Mutating a minibinder against MutT

The target is the protein annotated as DNA mismatch repair protein MutT, possibly just one domain of it.

Target sequence: MKVSTLCYINDGFKTLMLHRTKKENDMHKGKWNGLGGKLESGESPEECVKREVFEESGLKISSPILRGIITFPEFDTQNDWLVFIYTTNKFKGKLIESDEGDLDWIPNQKINTLNLWEGDKIFMEWLQKEKFFSAKFIYKKGVLKNYNVIFY

The starting design, a 91-residue minibinder: HPRLVEVARRVVGAPDEDLIPAATAVILVASASDDPDEQKLRARVKRARYTYVQAQEGGTPEEQRRQTERLHRILRALESGGFDEAMEIVR

Predicted complex (target, then binder):
Amino acid sequence: MKVSTLCYINDGFKTLMLHRTKKENDMHKGKWNGLGGKLESGESPEECVKREVFEESGLKISSPILRGIITFPEFDTQNDWLVFIYTTNKFKGKLIESDEGDLDWIPNQKINTLNLWEGDKIFMEWLQKEKFFSAKFIYKKGVLKNYNVIFY
Amino acid sequence: HPRLVEVARRVVGAPDEDLIPAATAVILVASASDDPDEQKLRARVKRARYTYVQAQEGGTPEEQRRQTERLHRILRALESGGFDEAMEIVR
């Protein structure tokens, strides 16, 4: 099982998104994502999300809020993925150029017009709720087949 | 590794305050490469850049000096064509 973090930095009006454009062998190529990556040995999810956000964007975040967890069975055909979903509105620094794609501040009302994973359109609506979520999203060949969620 | 030598030549003289953009320039060149070894260098330099920032934010003066010198050593190794030396520094 692979374990990763995903963070949405939001200032109340817009969200920092990454358009995955720069790697040919990227399964996310052409998609818009939040910022994140895989946990490393000995790393907590909070440590990982702070590191990955800096490494991808140059922004230093504080007080990331864990909004939920999502299991993606066989998402890359070889592995199950467990993803910790964070948001924050506390950040500082200047954007650096990402080697994975193009960073852009997207107005919140335009996020659903982006080329997102189908499941991302679903769980991103949950980020505005005050309840923690635990979910499972089943993809086959890049198509969302089923999902379930529990709110706490 | 001619594109890595080229970018390293452009940034090797960077003063300490410009090390983040200097390391970023190396990362961007390595990211464009199809060479698996250059992709490994990319990942290692990204970590070295982050460790440098952590040292500047909360490290001891000795840690700050060590991480600053490490970035300069990486740039010098790459500039002189020492890809394997640079990989060893960022191990």

The site on the target comprised helical residues R51, F54 and E55 and loop residues K23, E40, K60 and I96 through E100. The binder faced it with its second and third helices. All structures and outcomes here were predicted by computer, and none came from an assay. Each candidate was built on, and compared with, the best design so far, the incumbent.

1. The first candidate combined S31A, R42Q and V53A. Binder S31 had hydrogen-bonded to the backbone of target D99, R42 had salt-bridged D99 while sitting near target K23, and V53 had rested on target F54. Predicted binding was much stronger, and this became the incumbent. A31 still touched D99, Q42 hardly did, and A53 kept F54 while adding a backbone hydrogen bond to target K60. Binder E57 gained a salt bridge to target K92. Less repulsion from K23 or a closer fit may have helped, but no mutation was isolated.

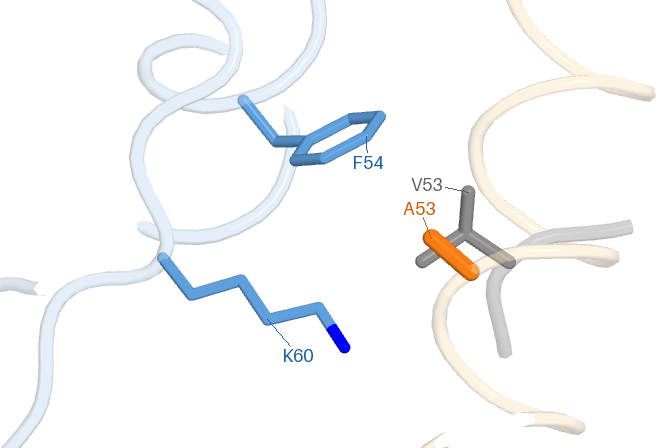
V53A beside target F54 and K60, with the old side chain gray, the new one orange and target residues blue. Dashes in these pictures mark polar contacts in a single prediction; the text follows the consensus of the predictions, so the two can differ.

2. Next came I20L and K46E. Binder I20 had only grazed target F54 and I96, whereas K46 had touched target E55 and salt-bridged D99. The predicted effect was strongly negative, with no reliable pose. Putting a carboxylate between two acidic target residues was the likelier cause.

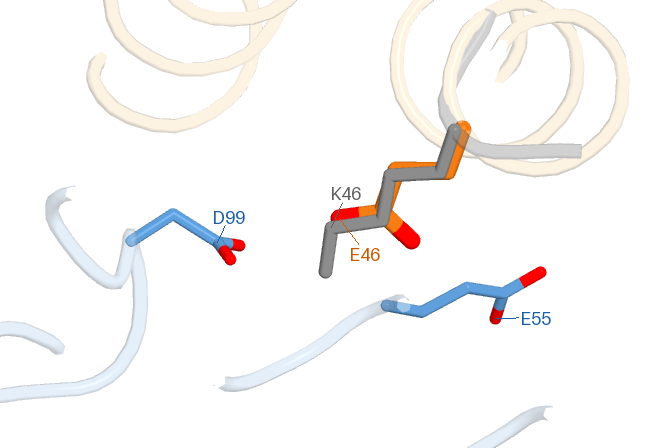
K46E near target E55 and D99, with the designs superimposed.

3. L28N was paired with R49N. Binder L28 had lain against target E97 and D99, and R49 had hydrogen-bonded to the backbone of target E55. Predicted binding was far weaker. N28 kept D99 and hydrogen-bonded to the E97 backbone, while N49 merely brushed target F54. The new bond apparently could not repay the loss of leucine's nonpolar surface and arginine's reach.

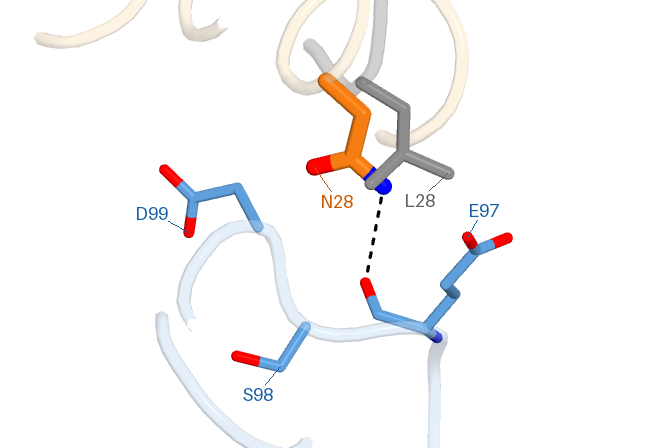
L28N beside target E97, S98 and D99.

4. L28M and E57N changed the binder's leucine on target E97 and D99 and its glutamate bridging target K60 and K92. The pair was predicted to be very damaging. The binder was modelled in a different pose, with M28 on target N112 and N57 against target N146, Y147 and N148, suggesting a weakened hold on the original site.

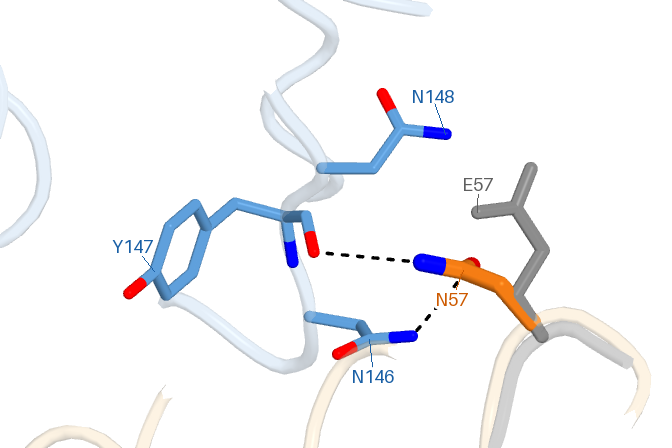
E57N with target N146, Y147 and N148, with the designs superimposed.

5. This candidate carried L28K and A53Q, replacing the binder residues that lay on target E97 and D99 and on target F54 and K60, respectively. Predicted binding fell steeply, and no dependable pose emerged. Lysine might seem a match for an acidic loop, but leucine's shape may have mattered more than charge.

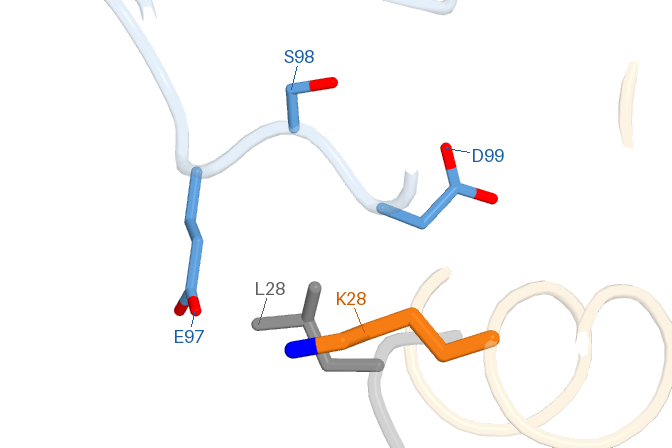
L28K next to target E97, S98 and D99.

6. L28N returned with A31F, both at binder positions that had touched target D99. The predicted effect was heavily negative, and the binder's placement was uncertain. Phenylalanine may have crowded the loop, although L28N had already appeared in a poor candidate.

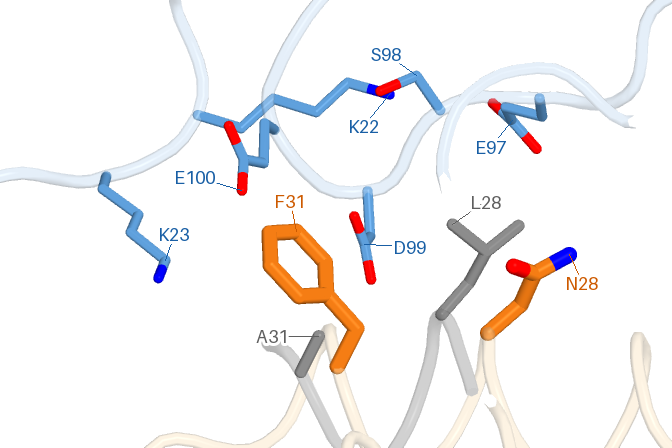
A31F and L28N among target K22, K23 and E97 through E100.

7. L28A shortened the binder side chain on target E97 and D99, while A53K lengthened the one by target F54 and K60. Together they were predicted to be severely damaging, with no convincing complex. Alanine probably left a gap, and the lysine may have repelled K60.

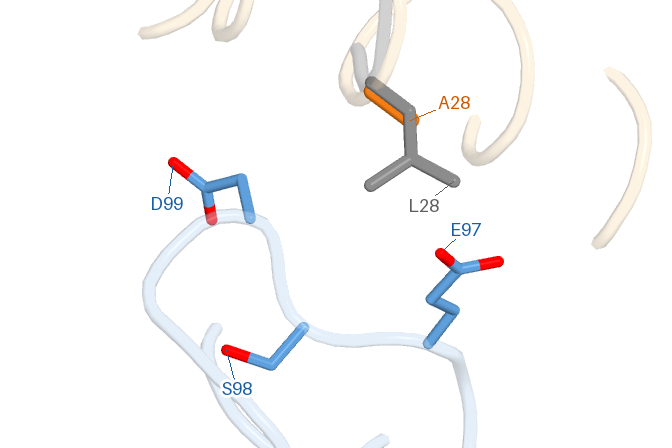
L28A by target E97, S98 and D99, with the designs superimposed.

8. L28N, Y50Q and E57Q each introduced an amide. Binder L28 had met target E97 and D99, Y50 had covered target R51 and F54, and E57 had paired with target K60 and K92. Predicted binding was much weaker, and the pose was unresolved. Removing two large packing side chains at once was a plausible cause.

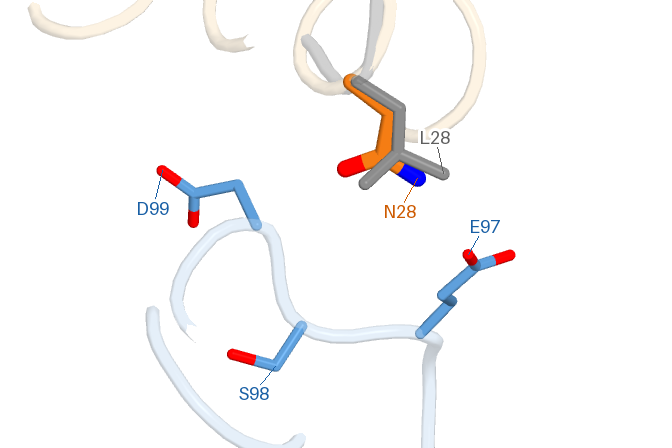
L28N against target E97, S98 and D99, with the designs superimposed.

9. I20A, L28Y and E57M altered the binder's faint contact with target F54 and I96, its packing on E97 and D99, and its salt bridges to K60 and K92. The predicted effect was sharply negative, leaving no trustworthy pose. Tyrosine may have fitted the loop poorly, though the other mutations could share the blame.

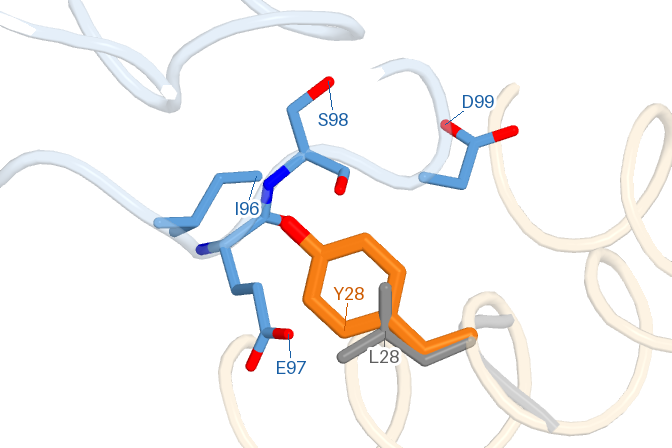
L28Y alongside target I96 through D99, with the designs superimposed.

10. P21A, A31E and A53Y came together. Binder P21 had no lasting target contact, A31 had touched target D99, and A53 had adjoined target F54 and K60. The combination was predicted to be highly damaging, and the binder found no clear position. Glutamate beside D99 probably brought repulsion, so this said little about the tyrosine.

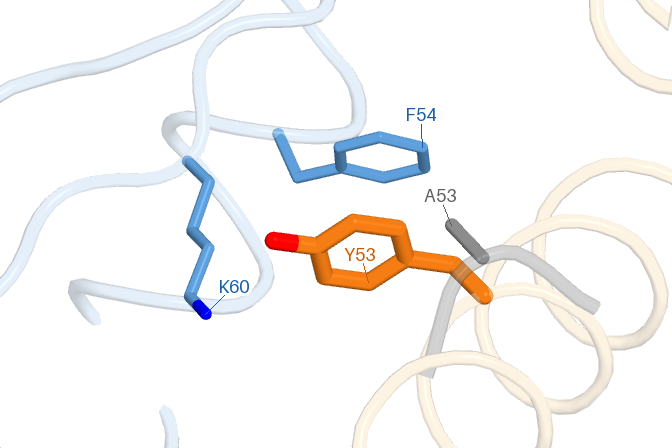
A53Y near target F54 and K60.

11. Q42A and A43R changed neighboring binder residues, of which Q42 had just reached target D99 and A43 had made no consistent contact. Predicted binding was stronger, making this the incumbent. Neither new residue touched the target steadily, so the contacts did not explain the gain. Alanine's helix preference or added positive charge near an acidic surface might have contributed.

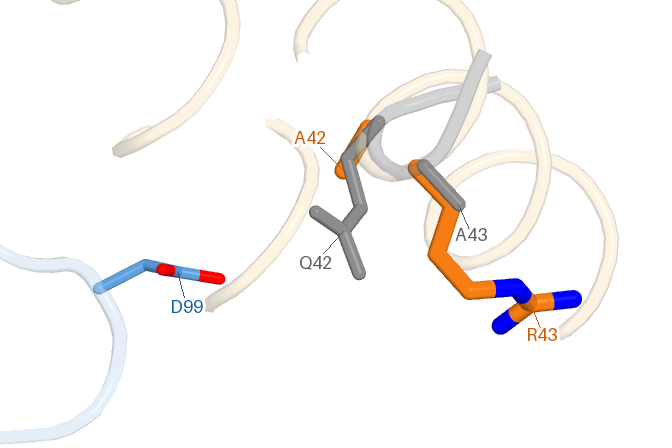
Q42A and A43R with target D99.

12. A53W was combined with E57Q. Binder A53 had rested on target F54, and in this incumbent E57 only skimmed target K60 and K92. The pair was predicted to be advantageous and was carried forward. W53 packed against both F54 and K60, Q57 hydrogen-bonded to K60, and binder Y50 added contact with target E55. The broad indole ring plausibly covered more nonpolar surface, while glutamine gave up little because the salt bridges had already faded.

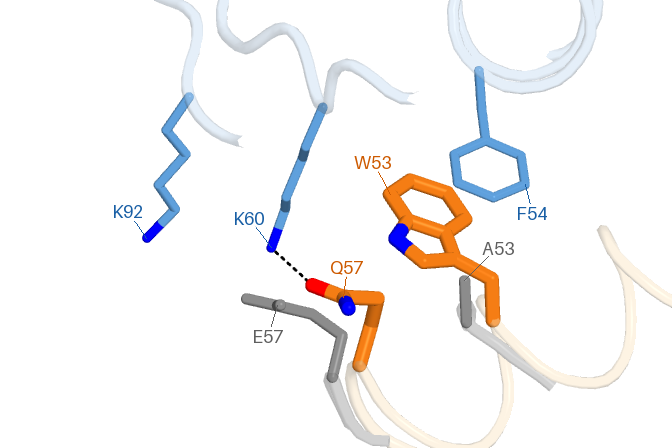
A53W and E57Q with target F54, K60 and K92.

13. L28F and A31P replaced the binder's leucine on target E97 and D99 and its alanine on D99. Predicted binding dropped a long way, with no credible pose. Proline likely distorted the second helix, and the rigid phenyl ring may have been a poor substitute for leucine.

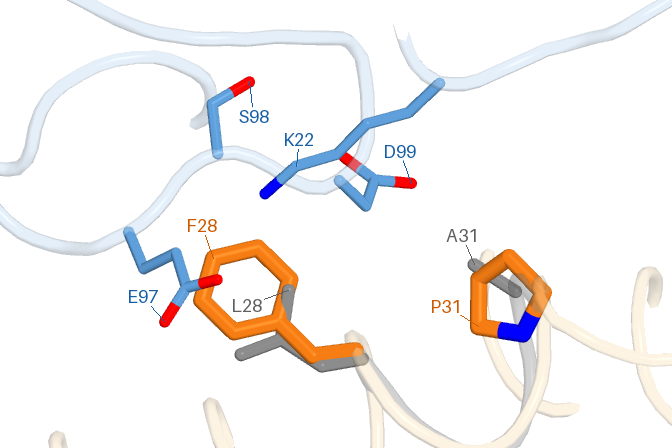
L28F and A31P near target K22, E97, S98 and D99, with the designs superimposed.

14. K46V accompanied Y50F. Binder K46 now salt-bridged target D99 and E100, and Y50 lay across target R51, F54 and E55. The predicted effect was strongly negative, and the complex could not be placed reliably. Valine could make neither salt bridge, which seemed a bigger loss than tyrosine's hydroxyl, though the two were not separated.

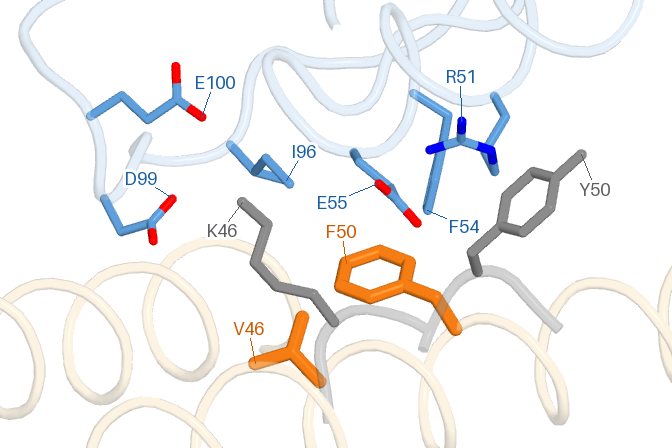
Y50F and K46V among target R51, F54, E55, I96, D99 and E100, with the designs superimposed.

15. K46R and R47N changed the binder's lysine bridging target D99 and E100 and its arginine bridging target E40 and E55 near R51. They were predicted to be very damaging, again without a settled pose. Position 46 stayed positive, so losing the R47 salt bridges was the simpler explanation, although arginine may also have fitted badly at 46.

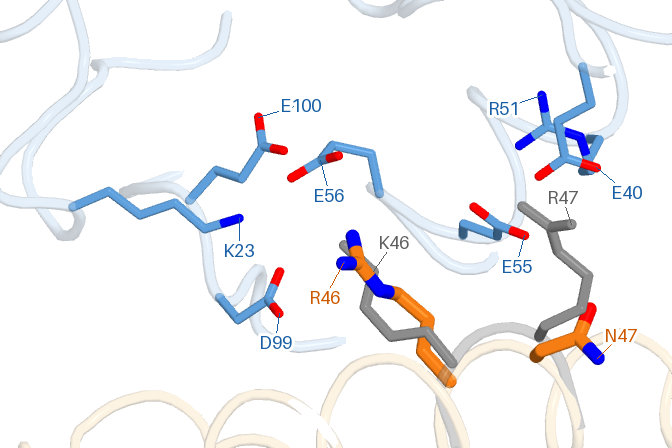
K46R and R47N among target K23, E40, R51, E55, E56, D99 and E100.

Candidate 12 was the best overall, with a confidently modelled interface and much stronger predicted binding than the start. Its net mutations were S31A, R42A, A43R, V53W and E57Q.

Final sequence: HPRLVEVARRVVGAPDEDLIPAATAVILVAAASDDPDEQKLARRVKRARYTYWQAQQGGTPEEQRRQTERLHRILRALESGGFDEAMEIVR

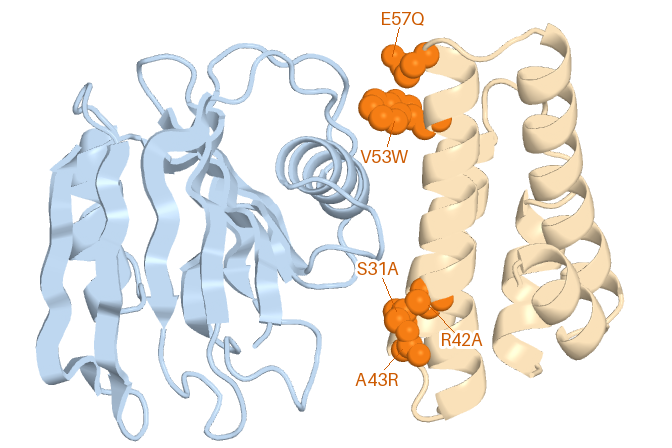
The final complex, with the target pale blue, the binder pale orange and side chains that differ from the start as orange spheres.

Since mutations always came in groups, what the predictions favor at any one position is an inference. At the target's acidic loop, they favor binder I27, L28 and a small A31 packed around D99. Every candidate that replaced L28 fared much worse, whether the substitute was small, polar, charged or nonpolar. They also favor long, positive side chains on the binder's third helix: K46 for target D99 and E100, R47 for target E40 and E55, and R49 for the E55 backbone. Around target F54 they favor the binder's aromatic Y50 and W53, with Q57 hydrogen-bonding to target K60. Binder position 42 needed no target contact. The changes to avoid are acidic residues facing D99, bulk or proline at binder position 31, and loss of the positive charges at 46 and 47.